# A nanobody against a YCII-related domain-containing protein

## The covered surface

The nanobody (VHH) covers a patch of loops, short helical stretches and a strand on a YCII-related domain-containing protein from Micrococcales. The patch mixes small nonpolar side chains with threonines, exposed backbone and acidic residues. All structures and binding changes described here are computed, and none is measured in the lab.

Target sequence: MSDDGRPSNLTSPDERTTSPTTDRYDESEDDMPEDDLPETVWFALQHSRGPTVPAGTAVADDPGIAEHYAFLRRRLAAGQLVAAGPLADEPGAGLTVLAVDTLDEAERLATRDDQSVVAGVLTVRVRPWRVVLRGSAR

Starting nanobody: EVQLVESGGGLVQTGDSLRLSCAASGSWDDITASAWFRQAPGKQRELVARVIDSGSTYYADFAKVRFTISRDTAKQTVYLQMSSLRPEDTAVYYCAVVTPREGYWGQGTQVTVSS

The two are predicted to dock like this:
């Protein structure tokens, strides 16, 4: 149902020594958390063209890329996929964001379950991403 | 940190067979796949074959019938068995091994197939 990726706020009610203006203390409302939840950490999987794709061949045309799509479908079915897609400014680059409990689990999924990575069709960097602010935009 | 040395290249005649070997030194722990590439003069390097740690293989179309890739994990060695060689197989052959983050390459071994 709801996602616990919301950022924590950090400050107290608003009228202490501050009066005004746009130099309002960034964490002052954060002093009064109505929902003082732990920060959510997601894991960004940054993909790039891998070393086993021949020069002159697009990653999308390597037959091993189908395993990447299969990996994404498994993450979606398991409820672990926040979002995924190619990065539009660099051919072969992609970003996948996972909601799993630990860096070790994210690393194992990214490096051992994704057979496109196992085969060197993609490389991957797994980065913990602290979700400080979370919007509701579509 | 993995270094690779290819061997087994040379001059052979059309129809001959040749086995290339690629010995790795350094840590093999993170290697998930191995591959052979080739580069003919004036052409781009192209994939010949790759094999992943489960044993599954992939071959370029020109190699599917005539070439076999294999690994010996205990010896940290990758092989390419080539048969029915043709002059168009003339190239420098490179082995590669990969981790999830990067690839490592050998210096290459020359294969020349005469008519």
């Amino acid at each position: 149902m709801s996602d616990d990726g919301r950022p924590s706020n950090l400050t107290s009610p608003d009228e202490r020594t501050t009066s005004p203006t746009t130099d309002r203390y960034d964490e002052s409302e954060d002093d009064m958390p109505e929902d003082d939840l732990p920060e959510t950490v997601w894991f960004a999987l940054q993909h790039s063209r891998g070393p086993t794709v021949p020069a002159g061949t697009a990653v999308a045309d390597d037959p091993g890329i189908a395993e990447h799509y299969a990996f994404l479908r498994r993450r979606l079915a398991a409820g672990q996929l926040v979002a995924a897609g190619p990065l539009a400014d660099e051919p072969g680059a992609g970003l996948t964001v996972l909601a799993v409990d630990t860096l070790d689990e994210a690393e194992r999924l990214a490096t051992r379950d994704d057979q496109s990575v196992v085969a060197g069709v993609l490389t991957v960097r797994v980065r913990p991403w602290r979700v400080v602010l979370r919007g509701s935009a579509r | 940190e993995v270094q690779l040395v290819e061997s087994g290249g040379g001059l052979v005649q059309t129809g001959d067979s040749l086995r290339l070997s690629c010995a790795a030194s350094g840590s093999w722990d993170d290697i998930t796949a191995s591959a052979w590439f080739r580069q003919a003069p004036g052409k781009q390097r192209e994939l010949v074959a790759r094999v992943i740690d489960s044993g599954s293989t992939y071959y370029a179309d020109f190699a599917k019938v005539r070439f076999t890739i294999s690994r010996d994990t205990a010896k940290q060695t990758v092989y390419l068995q080539m048969s029915s060689l043709r002059p168009e197989d003339t190239a420098v052959y490179y082995c590669a091994v990969v981790t999830p983050r990067e690839g490592y390459w050998g210096q290459g071994t020359q294969v020349t197939v005469s008519s």

Residues are numbered sequentially along each chain, without an antibody numbering scheme. At the start, the binder's CDR1 and CDR2 meet target V118 and A119, with CDR2 also reaching D62 and P63. CDR3 lies against target P51, E107, T111, V117 and V124. Binder framework residues F37, Q44 and L47 rest on target loop residues T52, A55 and P54, respectively. Each trial is made on the best design so far and compared with it.

## CDR1 and CDR3 at the target's helices

Trial 1 makes the mutation I31→F in CDR1, where the isoleucine has no stable contact with the target. Predicted binding is improved, and F31 is carried forward. The phenylalanine has no lasting contact either, so the interface does not explain the gain.

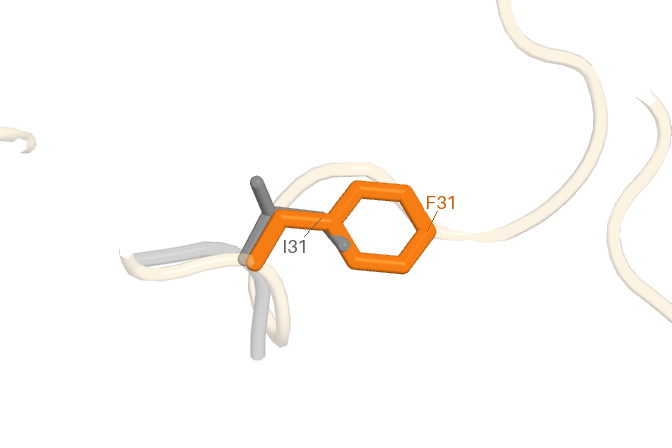
Binder I31→F, with the old side chain in gray and the new in orange; target residues, blue in the close-ups, are too distant to be drawn here. Each close-up shows one of several predicted models, with close polar atoms joined by dashes; the text counts only contacts that most of the models share.

Trial 2 introduces T32→V. Binder T32 lies against target V118 and hydrogen-bonds to its backbone. Predicted binding is sharply reduced, and T32 stays. The variant has no reliable placement on the target. Valine keeps threonine's shape but lacks its hydroxyl, which suggests that the hydrogen bond matters.

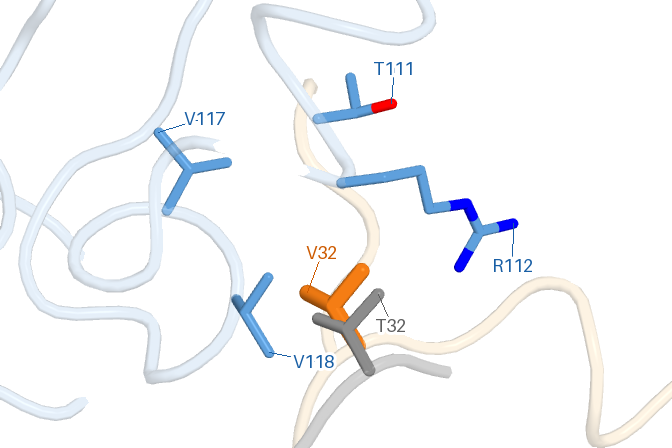
Binder T32→V beside target T111, R112, V117 and V118.

Trial 3 combines V97→F and R101→Y in CDR3. Binder V97 has no persistent target contact, while R101 forms a salt bridge with target E107. The pair improves predicted binding, and both are kept. F97 also makes no regular contact, whereas Y101 hydrogen-bonds to E107 and rests against target T111. Tyrosine offers both a polar tip and a packing surface, but neither mutation can be credited alone.

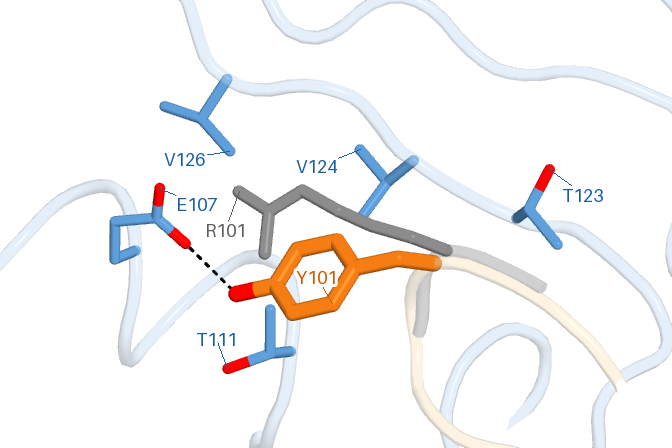
Binder R101→Y near target E107, T111, T123 and V124.

Trial 4 pairs T32→W with P100→Q. Binder T32 holds target V118, while P100 sits against target T111 and V117 and shares a backbone-to-backbone hydrogen bond with V124. Predicted binding is greatly reduced, and neither mutation is retained. No dependable complex emerges. Both replacements are larger and could crowd the interface, though their effects cannot be separated.

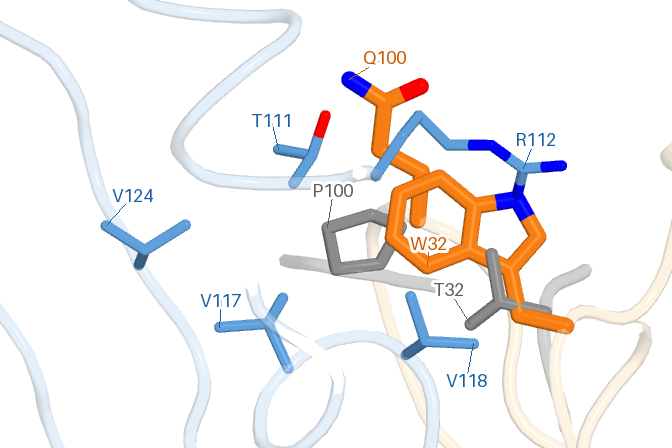
Binder T32→W and P100→Q among target T111, V117, V118 and V124.

Trial 5 makes P100→V alone, replacing the ring that lies on target T111 and V117. A large reduction in predicted binding follows, so proline stays. The binder's position becomes uncertain. Valine is similar in size and also nonpolar, so the ring's shape or its restraint on the backbone probably matters.

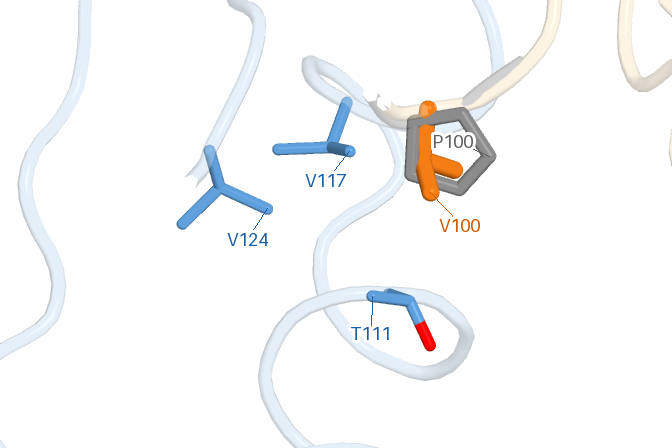
Binder P100→V with target T111, V117 and V124.

In trial 6, P100→R replaces the same proline, whose backbone pairs with target V124. Predicted binding is again strongly reduced, and the mutation is dropped. The variant yields no trustworthy arrangement. A long, charged side chain plausibly fits poorly against target T111 and V117.

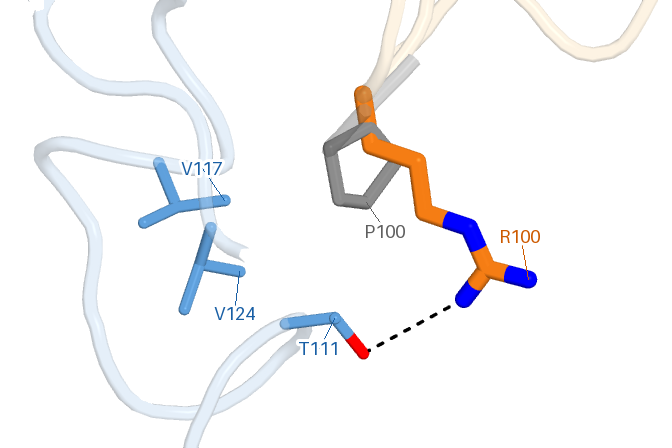
Binder P100→R with target T111, V117 and V124.

Trial 7 combines A33→V in CDR1 with E102→Y in CDR3. Binder A33 contacts target A119, and E102 only grazes target P51 and T123. Together they reduce predicted binding by a wide margin, and both are discarded. The complex is poorly defined. Valine may crowd the alanine-to-alanine contact, but the tyrosine could also be responsible.

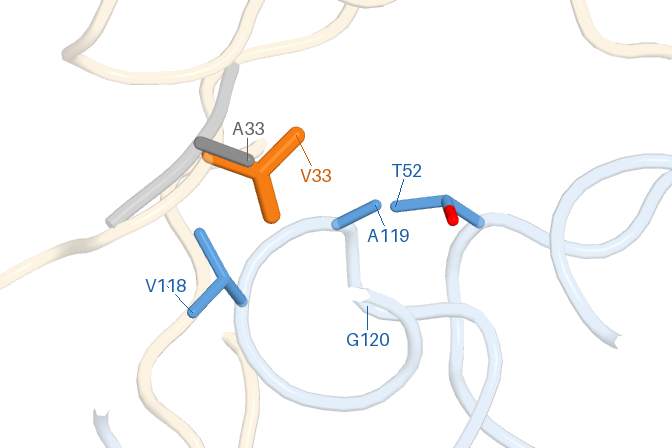
Binder A33→V near target T52, V118, A119 and G120.

## CDR2 and the neighbouring loops

Trial 8 makes R50→G in CDR2. The arginine forms a salt bridge with target D62 and a hydrogen bond to the backbone of target T52. Predicted binding is severely reduced, so R50 remains. The variant finds no convincing placement, probably because glycine has no side chain to reach these polar groups.

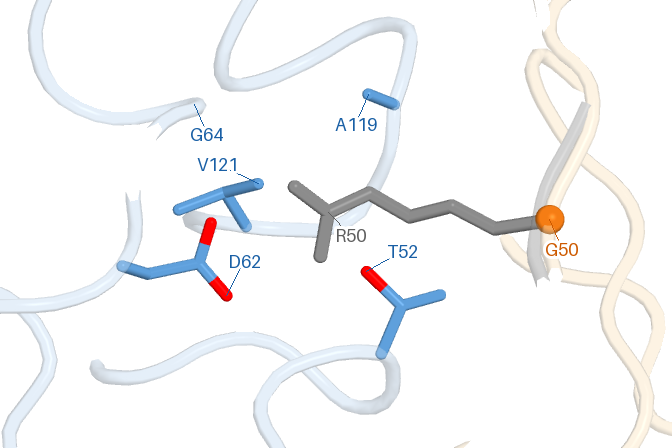
Binder R50→G, overlaid on the earlier design's pose, with target T52, D62 and A119.

Trial 9 introduces I52→T, where the binder's isoleucine leans on target V118 and A119. Predicted binding is improved, and this becomes the best design so far. Binder T52 touches the same residues, so the contacts do not account for the gain. A smaller, more polar side chain may simply sit more comfortably there.

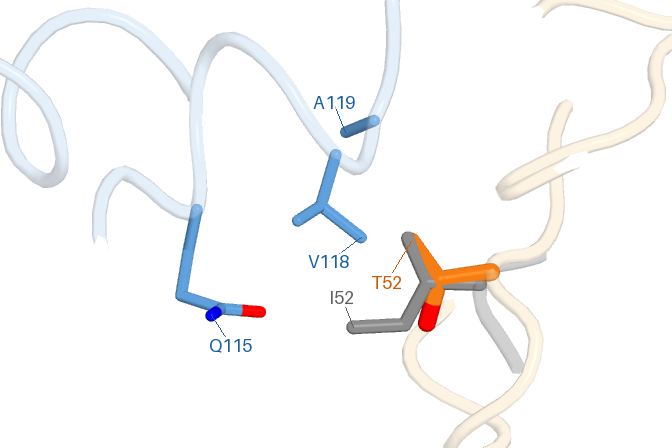
Binder I52→T beside target Q115, V118 and A119.

Trial 10 makes Y101→Q, replacing the CDR3 tyrosine that hydrogen-bonds to target E107 and lies against T111. Predicted binding is essentially unchanged, and Y101 is retained. Glutamine only brushes target T111, T123 and V124. Neither the aromatic ring nor the bond to E107 therefore appears essential.

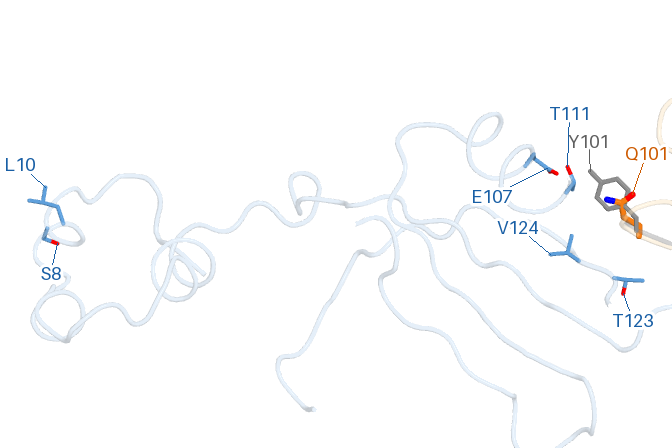
Binder Y101→Q near target E107, T111, T123 and V124.

In trial 11, A33→I alters the CDR1 residue that meets target A119. The result is a steep reduction in predicted binding, and alanine stays. No reliable binding geometry is found. With no accompanying mutation, this points to a space too tight for a branched side chain.

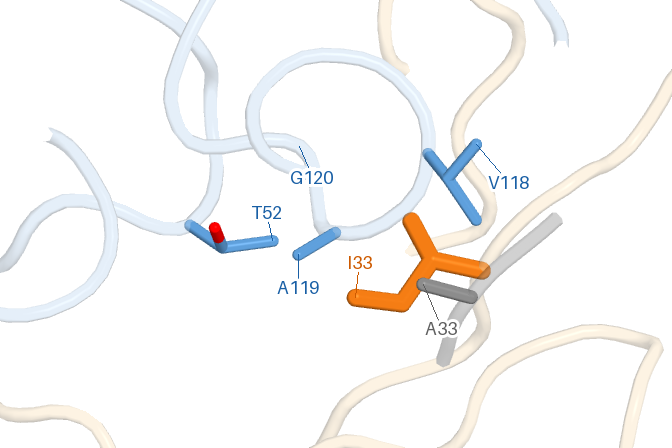
Binder A33→I near target T52, V118, A119 and G120.

Trial 12 makes R50→K. Here the arginine rests on target T52, hydrogen-bonds to its backbone and pairs with D62. This leaves predicted binding about unchanged, and R50 is kept. Lysine lacks the salt bridge, but it packs against and hydrogen-bonds to target T52, and also bonds to the backbone of target A119. A long, positively charged donor seems able to find alternative partners.

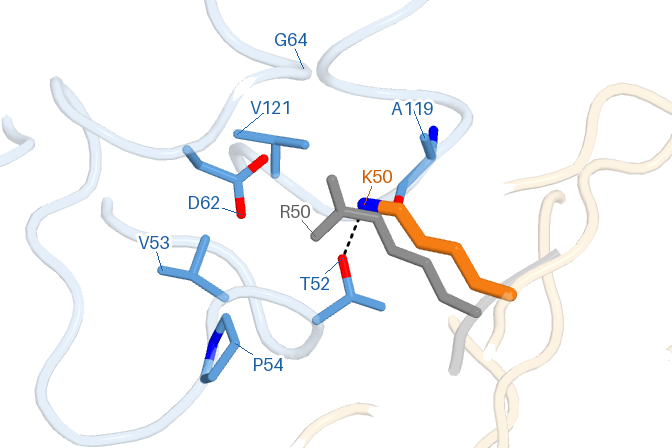
Binder R50→K among target T52, D62, A119 and V121.

Trial 13 introduces A33→L, again at the contact with target A119. Predicted binding is heavily reduced, and the mutation is set aside. The binder has no well-defined position. Leucine branches farther from the backbone than isoleucine yet fares similarly, suggesting that bulk itself is the obstacle.

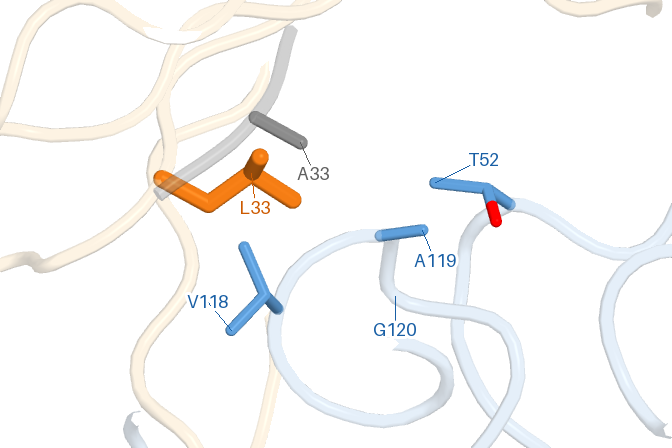
Binder A33→L near target T52, V118, A119 and G120.

## The CDR3 tip and the CDR2 base

Trial 14 makes P100→M, where proline nestles against target T111 and V117. The mutation greatly reduces predicted binding and is not kept. The resulting complex is unreliable. Even a flexible nonpolar chain apparently cannot stand in for the compact ring.

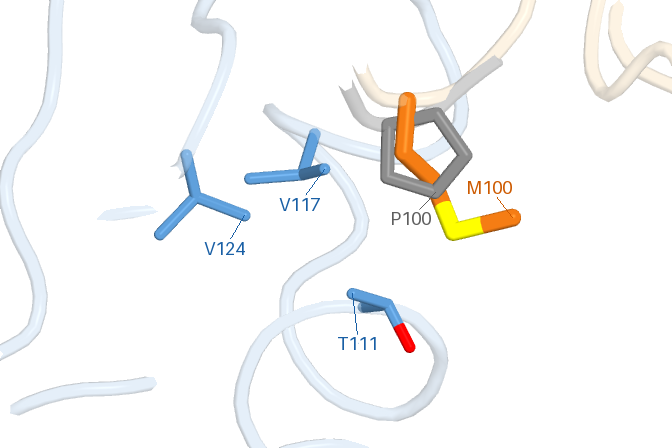
Binder P100→M with target T111, V117 and V124.

In trial 15, R50→F replaces the arginine that links target T52 and D62. Predicted binding is sharply reduced, so arginine stays. No credible placement emerges. Phenylalanine supplies bulk without charge or hydrogen-bond donors. Read alongside glycine and lysine, this suggests that the site needs polar reach as well as volume.

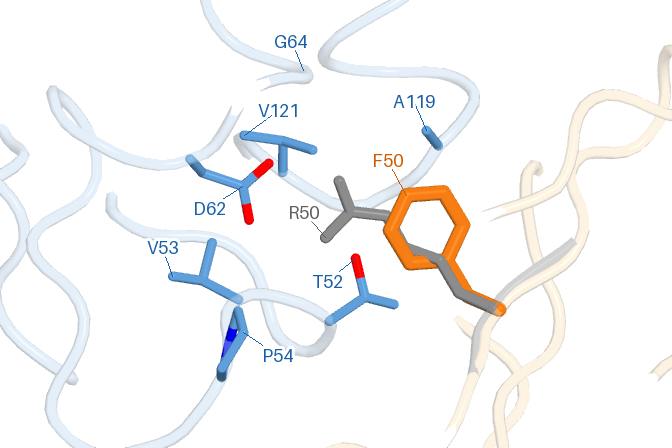
Binder R50→F, overlaid on the earlier design's pose, with target T52, D62 and A119.

Trial 16 makes P100→G, removing the ring that contacts target T111 and V117. Predicted binding is reduced, though less than with the other replacements here, and P100 remains. Glycine keeps the backbone hydrogen bond to target V124 but loses the packing. Elsewhere, binder Y101 loses its bond to target E107, and binder T32 gains contact with target R112. Glycine may avoid the crowding that other side chains cause while leaving the loop looser and the space unfilled.

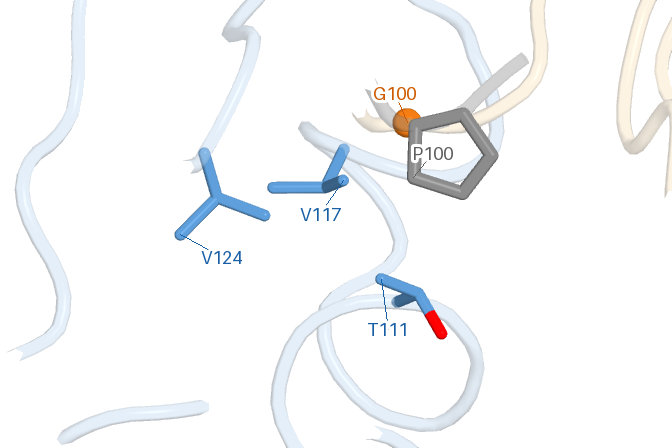
Binder P100→G with target T111, V117 and V124.

Trial 17 introduces Y101→G at the tyrosine that engages target E107 and T111. Predicted binding is reduced, and the tyrosine stays. Glycine only skims target T123 and V124. Since glutamine is tolerated without bonding to E107, the loss more likely reflects missing side-chain volume or added loop flexibility.

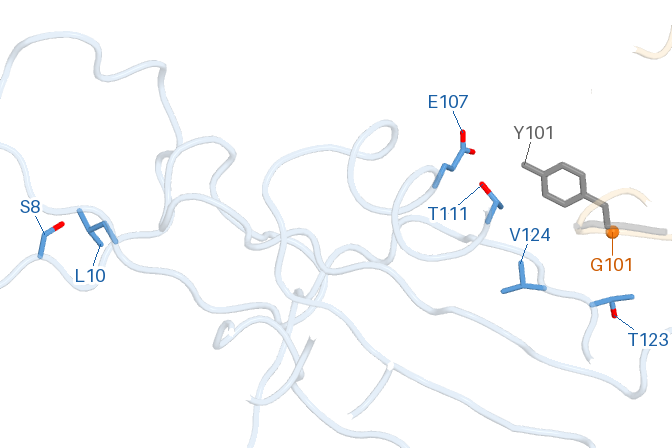
Binder Y101→G near target E107, T111, T123 and V124.

## What the target wants from a binder

The best design overall comes from trial 9 and carries I31→F, I52→T, V97→F and R101→Y. Its predicted binding is greatly improved over the start, and its interface is modelled with confidence.

Final nanobody: EVQLVESGGGLVQTGDSLRLSCAASGSWDDFTASAWFRQAPGKQRELVARVTDSGSTYYADFAKVRFTISRDTAKQTVYLQMSSLRPEDTAVYYCAFVTPYEGYWGQGTQVTVSS

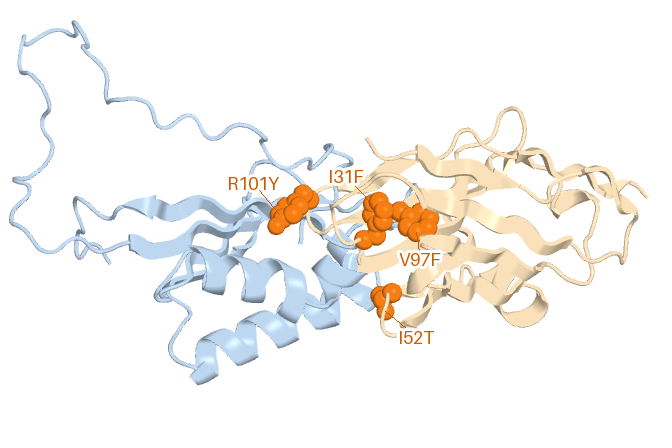
The whole final complex, with the target in pale blue, the binder in pale orange and the side chains that differ from the start as orange spheres.

The predictions favor a close fit of small residues along target T111 and V117 to A119. That means proline at binder position 100, with its backbone paired to target V124; threonine at 32, bonding to the backbone of target V118; and alanine at 33, facing target A119. Binder position 50 favors a long, positively charged hydrogen-bond donor near target T52 and D62, with arginine and lysine comparable.

Threonine is preferred to isoleucine at binder position 52, while tyrosine and glutamine serve about equally at 101. F31 and F97 belong to the favored design without steady target contacts, although F97 is never assessed alone. The contacts of binder F37, Q44, L47, Y58 and V98 persist, but their importance is untested.

The predictions argue against replacing P100, losing the hydroxyl at 32, enlarging A33, placing glycine or phenylalanine at 50, and trimming 101 to glycine.